The target is a DDE-type integrase/transposase/recombinase from Fructobacillus fructosus, or possibly one domain of it. The site was a stretch of its β-strands and their adjoining loops, and the binder was a 94-residue helical miniprotein.

Target sequence: MTKKYRKPVTEVLYAQGPNLIKQLDDQSGVWSADVTYIRVPSGQYMYFGTVYDPENRKVLAHKLSPIRDGRFVSDILVEALKRHQKPAYLHTDMGSEYTSSVFENLLATNHIRHSYS

Starting binder: LEEELRRFDAALERDAEAAVRARPEQADAIRELYADMKSAVRDLADLPGLTDVPSDRLQAALAVVKIAQRYLSSGEPVPEKFLEVLRELRRRRQ

Predicted structure:
């Protein structure tokens, strides 16, 4: 399980195009954030959010919540930033929680670039 | 959160018994699947002692949840490889 984490996210990003590769010469580190829906057949929901460092293969912060919004994902990122050096980039999908003004403002305040899937 | 987790646990138990009634020949596998999903959801809950959980343990719990949701929604037979992932999760809790 450890071998693939020597191959950096930069190789994946380079395969998508050179636009993100050019920016890595200024800063280091790429994190990912994601939300997983957890549901049962009876219709109950929970949401599991993570901030993940693929280079070090570490989940930097996580939270389970019945609510999925911009504050939820922002709180997870804040916890990761309390314990770890900030990344140059945070990679997410285009979900409404990650395009919310709360989340985008948090990234801008911390000088973190938003990379989208 | 704790109240929502209790409701989620109760829903899982009810869904497990309904699934067993629908497929009584697979009762043991179904109950194991629901029990492991319940345990995996508890592992994912942000309790104070889990902030330093190794990433492979957390990712295994996520994989359990994702696979279980797909199977439980469709009513398909329980995959043997899924049960092996659940067993790995248990080993890695130590």
């Amino acid at each position: 399980m450890t071998k693939k984490y020597r191959k950096p996210v930069t190789e994946v990003l380079y395969a998508q195009g050179p636009n993100l590769i050019k920016q890595l010469d200024d800063q280091s580190g790429v994190w990912s954030a994601d939300v997983t829906y957890i549901r049962v057949p009876s219709g109950q929901y929970m949401y599991f959010g993570t901030v993940y460092d693929p280079e070090n293969r570490k989940v930097l912060a996580h939270k389970l919540s019945p609510i999925r919004d911009g504050r939820f994902v922002s709180d997870i990122l804040v916890e990761a930033l309390k314990r770890h050096q900030k990344p140059a980039y945070l990679h997410t999908d285009m979900g409404s929680e990650y395009t919310s003004s709360v989340f985008e403002n948090l990234l801008a305040t911390n000088h973190i670039r938003h990379s989208y899937s | 959160l704790e109240e929502e987790l209790r409701r989620f646990d109760a829903a899982l138990e009810r869904d497990a018994e309904a699934a067993v009634r629908a497929r009584p020949e697979q009762a043991d596998a179904i109950r194991e699947l629901y029990a492991d999903m319940k345990s995996a959801v508890r592992d994912l809950a942000d309790l104070p002692g889990l902030t330093d959980v190794p990433s492979d343990r957390l990712q295994a719990a996520l994989a359990v949840v994702k696979i279980a949701q797909r199977y439980l929604s469709s009513g398909e037979p329980v995959p043997e490889k899924f049960l092996e992932v659940l067993r790995e999760l248990r080993r890695r809790r130590q």

Every structure and every effect on binding described here came from a computational prediction, and none was measured. The starting binder served as the first working design, and each step made a pair of substitutions in the best binder found up to then.

Step 1 was L1M/K66Q. Binder Leu1, at the N-terminus, grazed target Met46, Leu64 and Pro66, while Lys66 in the binder's third helix rested on target Thr36. The variant seemed, by prediction, to bind far less strongly than the working design. It had no reliable pose from which to read contacts. Glutamine is shorter than lysine and uncharged, which may have mattered beside Thr36, but the two changes could not be separated.

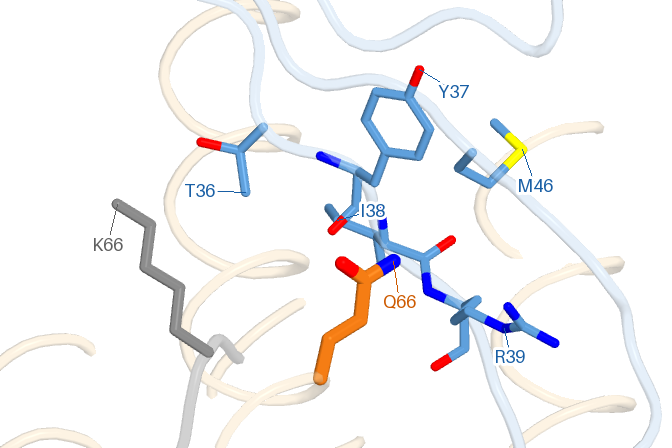
K66Q on the earlier pose near target Thr36, Tyr37 and Ile38, with the old side chain gray, the new one orange and target residues blue. These views use one predicted model apiece and draw its polar contacts as dashes; the text counts only contacts that most of the models share.

Step 2 tried G49D/R57E. Neither binder Gly49, in a loop, nor Arg57, in the third helix, had a steady partner on the target. Computationally, this binder bound unfavorably compared with the working design. The new acidic side chains found no partners either. Binder Leu47 gained packing on target Phe48 and His62, but binder Leu58 lost His62 and Gln69 lost target Ile38. The added negative charge or a stiffer loop may have shifted the fit.

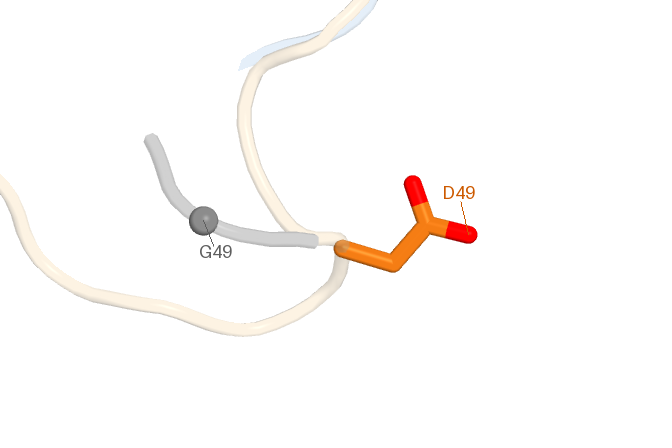
G49D, with the old binder overlaid on the new pose and no target residue near enough to draw.

Step 3 combined L44V/K66Q. Leu44 in the binder's second helix lay against target Phe48, and binder Lys66 against target Thr36. In simulations of the complex, the variant was predicted to bind far less favorably, with no well-defined placement. Valine has less reach than leucine and suits helices less well, though K66Q, shared with step 1, was also a suspect.

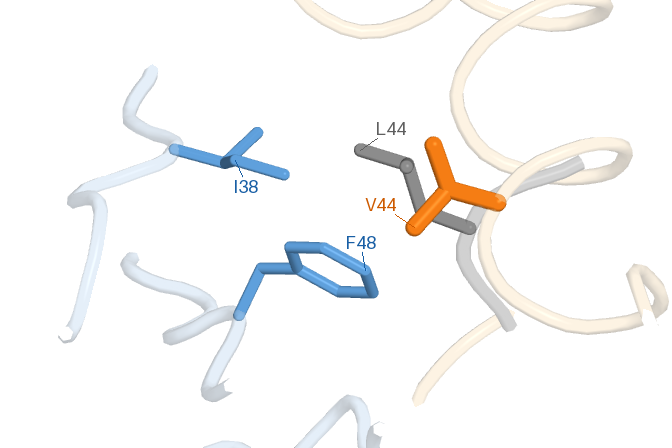
L44V beside target Ile38 and Phe48.

Step 4 introduced A45V/L72F. Binder Ala45, in the second helix, only brushed target Leu64, and Leu72, in the third, sat against target Pro41. Predicted affinity fell sharply, and the docking became uncertain. Both substitutions added bulk, so crowding was a plausible cause.

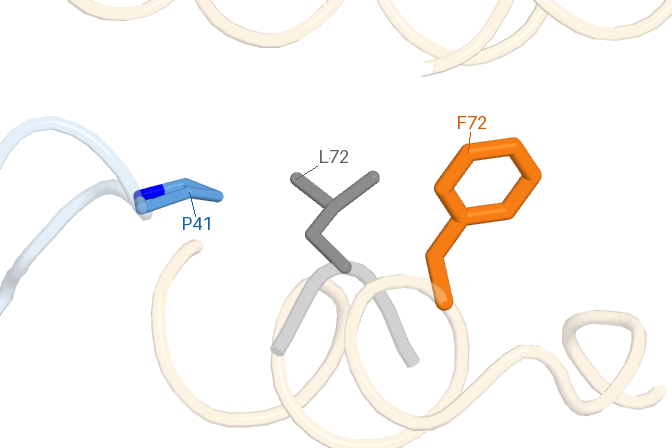
L72F on the earlier pose, next to target Pro41.

Step 5 was D15E/L58F. Asp15 in the binder's first helix touched target Pro41 and Ser42, hydrogen bonding to both the side chain and backbone of the serine. Binder Leu58 nestled against target Phe48, Val59 and His62. Following these substitutions, the binder was predicted to bind much more weakly, and no dependable pose emerged. Glutamate's extra carbon could have misplaced the hydrogen bonds, or the phenyl ring could have fitted the leucine's site poorly.

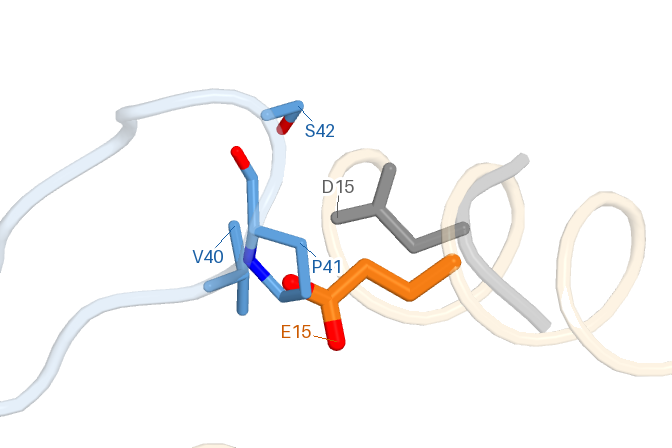
D15E on the earlier pose, with target Val40, Pro41 and Ser42.

Step 6 paired F8H/L58M. Phe8 in the binder's first helix covered target Ile38, Val40, Gln44, Tyr45 and Met46, while binder Leu58 occupied the patch around target Phe48. The modelled binder held on far more loosely than the working design, without settling into a clear position. Histidine is smaller and more polar than phenylalanine, and methionine more flexible than leucine, so either hydrophobic contact might have suffered.

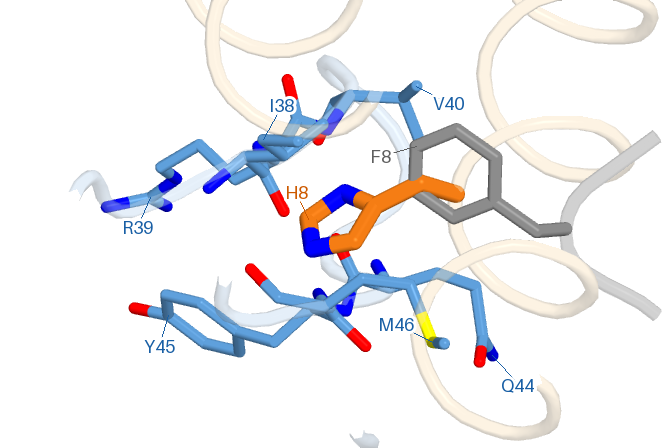
F8H on the earlier pose, among target Ile38, Val40, Gln44, Tyr45 and Met46.

Step 7 made F8L/A11N, changing that same binder phenylalanine and nearby Ala11, which touched target Gln44. The prediction suggested much weaker binding, and gave no trustworthy pose. Leucine kept the hydrophobic character but lacked the broad, flat ring that may have been needed here. Asparagine, a poorer helix former than alanine, could also have contributed.

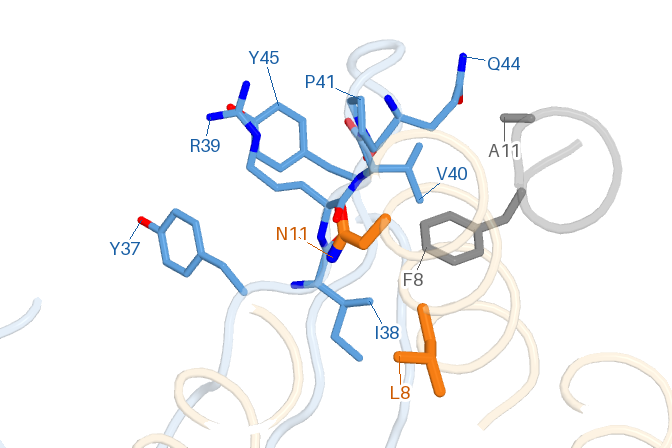
F8L/A11N on the earlier pose, near target Ile38, Val40 and Gln44.

Step 8 tested L1M/V64T. Binder Leu1 made only glancing contact with target Met46, Leu64 and Pro66, and Val64 in the binder's third helix had no consistent contact. Computationally, the variant bound favorably compared with the working design and took its place. Met1 now packed against target Met46 and Ser65, perhaps helped by its longer, flexible side chain, while Thr64 stayed off the interface. Binder Asp52 gained a salt bridge to target Lys58, and binder Gln69 lost its packing on target Ile38. Neither substitution could take sole credit, but methionine's acceptance here pointed toward K66Q as the problem in step 1.

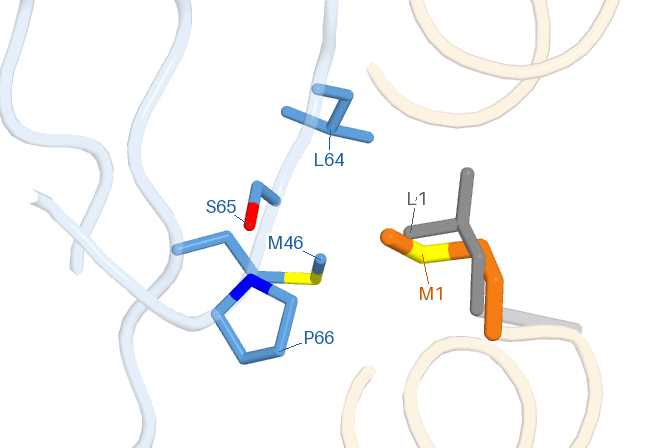
L1M with target Met46, Leu64, Ser65 and Pro66.

Step 9, now carrying Met1 and Thr64, was F8N/V41G. Binder Phe8 lay on the patch around target Val40 and Met46, and Val41 in the binder's second helix skimmed target Ile38 and Leu64. The simulated complex was far less favorable, and its geometry was unresolved. A small polar amide probably covered that patch poorly, and glycine may have destabilized the helix.

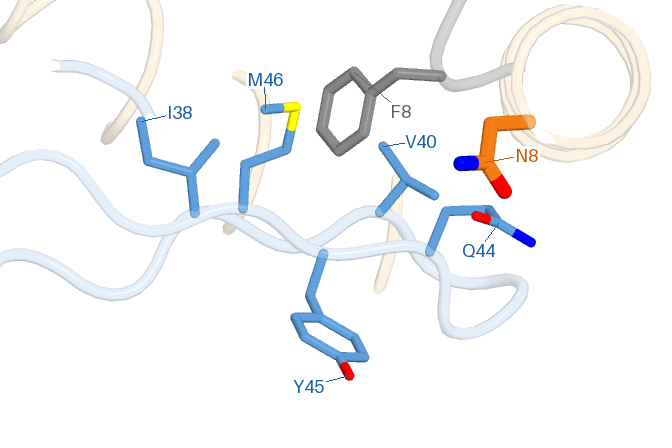
F8N on the earlier pose, facing target Ile38, Val40, Gln44, Tyr45 and Met46.

Step 10 brought in G49S/P54L. The backbone of binder Gly49 now hydrogen bonded to target His62, whereas Pro54, early in the binder's third helix, had no lasting contact. Predicted affinity rose, and this variant became the working design. Ser49 hydrogen bonded to His62 and packed against target Val59. Binder Ser55 and Gln59 picked up hydrogen bonds to the backbones of target Val59 and Arg57, respectively, and binder Met1 reached target Pro66. A small neutral hydroxyl may have suited this spot better than the aspartate of step 2. Leu54 made no steady contact, but replacing proline could have helped by reshaping the helix.

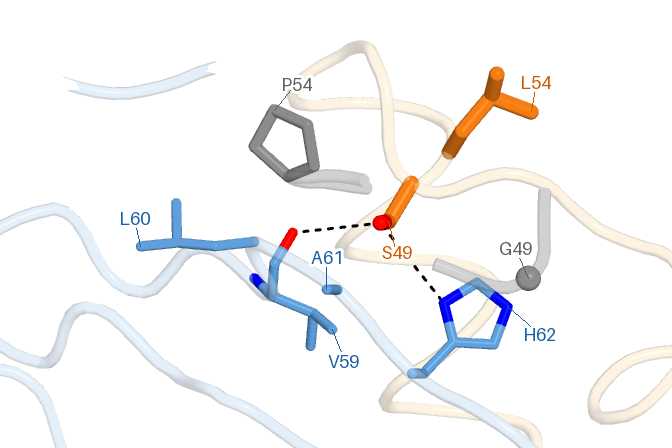
G49S/P54L near target Val59, Leu60, Ala61 and His62, with the old binder overlaid on the new pose.

Step 11 applied F8Y/L58F to that design. Binder Phe8 touched target Ile38, Arg39, Val40, Gln44 and Met46, and binder Leu58 touched target Phe48, Val59 and His62. With these substitutions, computed binding was much weaker. Tyr8 kept only Ile38, Val40 and Met46, while Phe58 retained the leucine's partners. Binder Met1, Leu5 and Ser49 lost their packing on target Pro66, Met46 and Val59, respectively. The added hydroxyl or the bulkier ring at 58 may have nudged the binder out of place.

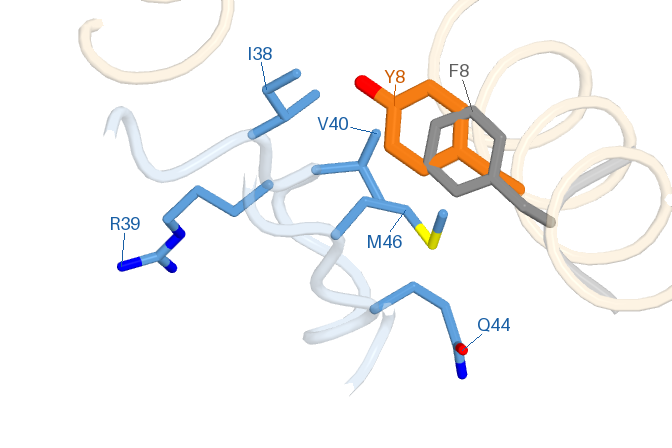
F8Y with target Ile38, Arg39, Val40, Gln44 and Met46.

Step 12 was E4S/Q69Y. Glu4 in the binder's first helix leaned on target Pro66, and Gln69 in the third hydrogen bonded to the backbone of target Tyr37 and Arg39. The variant was expected to hold the target more loosely than the working design. Ser4 still touched Pro66. Tyr69 lay against target Arg39, Val40 and Pro41 without the hydrogen bonds, and binder Leu58 lost target Phe48 and Val59. Glutamine's amide can both donate and accept hydrogen bonds along a strand edge, which aromatic packing probably could not replace.

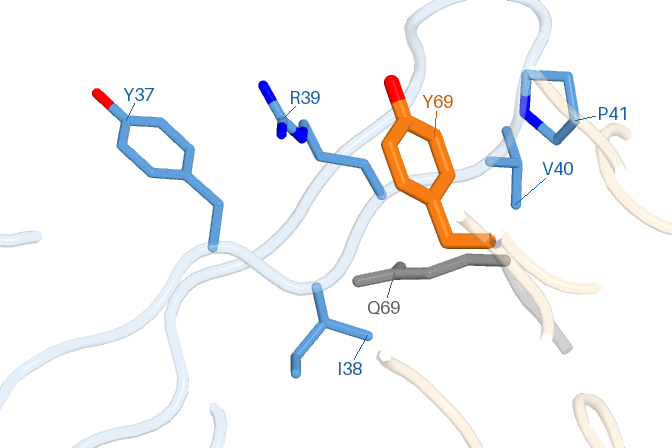
Q69Y alongside target Tyr37 through Pro41.

Step 13 tried E4F/L62I. Binder Glu4 contacted target Pro66, and Leu62 in the binder's third helix bridged target Tyr14, Thr36 and Phe48. As modelled, this variant appeared to bind less strongly. Phe4 added target Tyr45 and Met46, but Ile62 kept only Phe48. Binder Leu44 and Gln59 gained contacts, while binder Leu58 lost target Phe48 and Lys66 lost target Thr36. Isoleucine branches closer to the backbone than leucine, and the poorer central fit may have outweighed gains elsewhere.

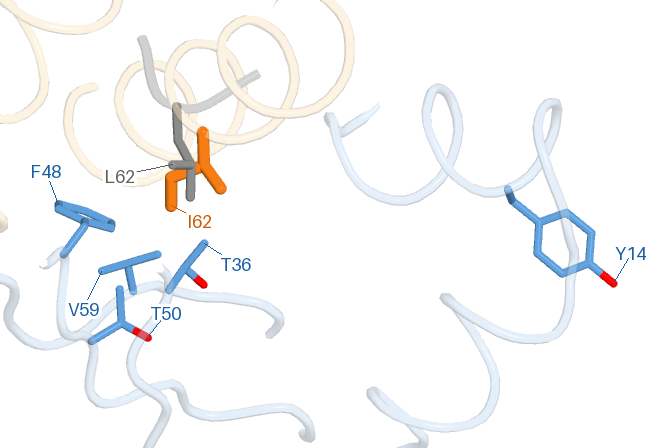
L62I near target Tyr14, Thr36 and Phe48.

Step 14 combined L12K/L58R. Leu12 in the binder's first helix rested on target Val40, and binder Leu58 on target Phe48, Val59 and His62. Computationally, binding compared very unfavorably with the working design, and no credible pose was found. Both substitutions put positive charge against nonpolar surface, where shedding water was likely costly.

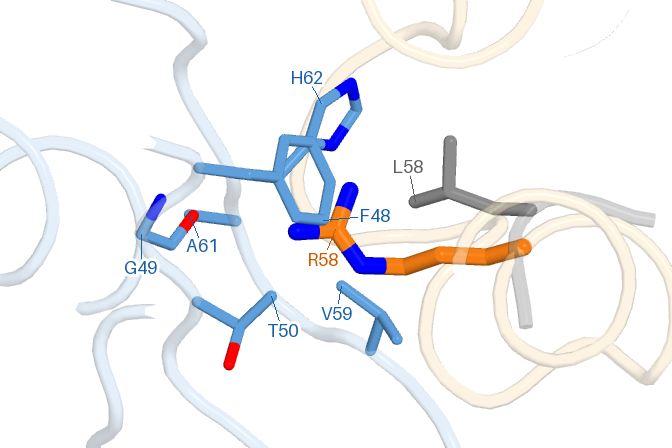
L58R on the earlier pose, by target Phe48, Val59 and His62.

Step 15 made A11V/Q59T. Binder Ala11 touched target Gln44, while binder Gln59 hydrogen bonded to the backbone of target Arg57 and packed against target Val59. In simulations, the variant was predicted to bind less favorably than the working design. Val11 contacted target Val40 instead, Thr59 only skimmed target Val59, and binder Leu58 lost target Phe48. Threonine was probably too short to make the hydrogen bond, and both β-branched residues may have strained their helices.

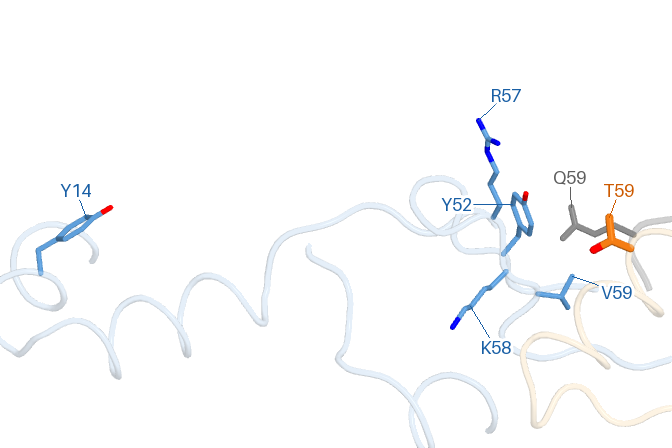
Q59T with target Arg57, Lys58 and Val59.

Step 16 paired L44V/L62H. Both binder leucines lay against target Phe48, and Leu62 also reached target Tyr14 and Thr36. Computed affinity dropped steeply. Val44 kept Phe48, added target Leu64 and made a backbone hydrogen bond to target His62. The binder's new His62 kept Phe48 and hydrogen bonded to Thr36, but lost Tyr14. Binder Met1, Ser49 and Leu58 also lost packing. As with isoleucine, leucine's shape seemed hard to replace at 62, though L44V may have shared the blame.

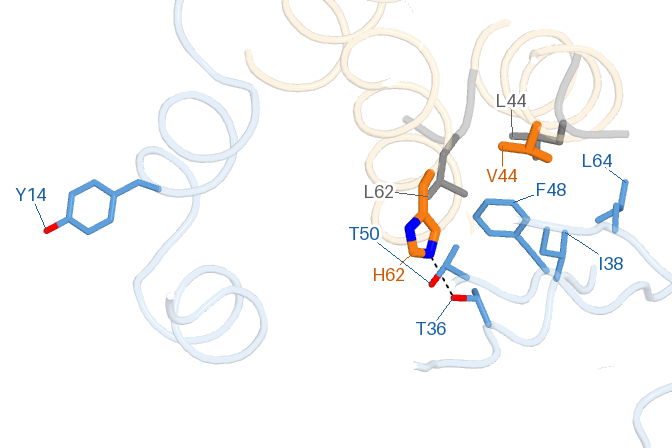
L44V/L62H around target Tyr14, Thr36, Phe48 and Leu64.

The best design overall came from step 10. It carried L1M/G49S/P54L/V64T, had a confidently modelled interface and was predicted to bind far better than the starting binder.

Final binder: MEEELRRFDAALERDAEAAVRARPEQADAIRELYADMKSAVRDLADLPSLTDVLSDRLQAALATVKIAQRYLSSGEPVPEKFLEVLRELRRRRQ

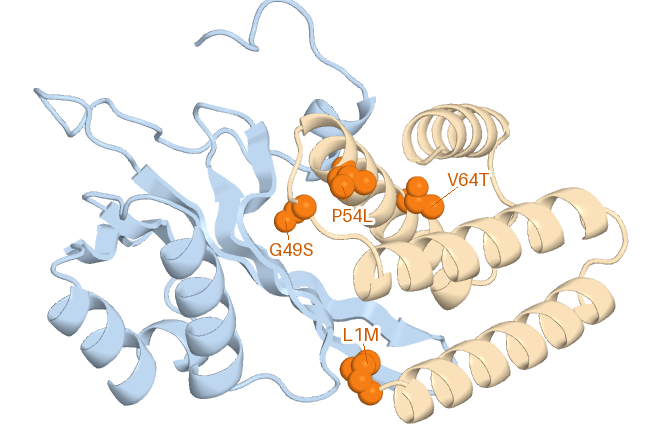
The final complex, with the target pale blue, the binder pale orange and side chains differing from the start as orange spheres.

Since all substitutions came in pairs, the preferences at single positions are inferences. The predictions favored two hydrophobic anchors on the binder: Phe8, supported by Leu12, over target Ile38, Val40 and Met46, and leucines at 44, 58 and 62 around target Phe48. Every variant that replaced Phe8 or Leu58 fared far worse in the models. Around these anchors, the predictions favored polar side chains of the right length: binder Asp15 at target Ser42, and binder Gln59 and Gln69 at exposed target backbone. They also favored keeping binder Lys66 against target Thr36 and binder Leu72 against target Pro41.

The predicted gains came at the margins, with binder Met1 near target Ser65 and Pro66 and binder Ser49 beside target His62, accompanied by Thr64 and Leu54 off the interface. The models argued against burying charge at either anchor, changing the anchors' size or branching, and trading hydrogen bonds to the target's backbone for bulk.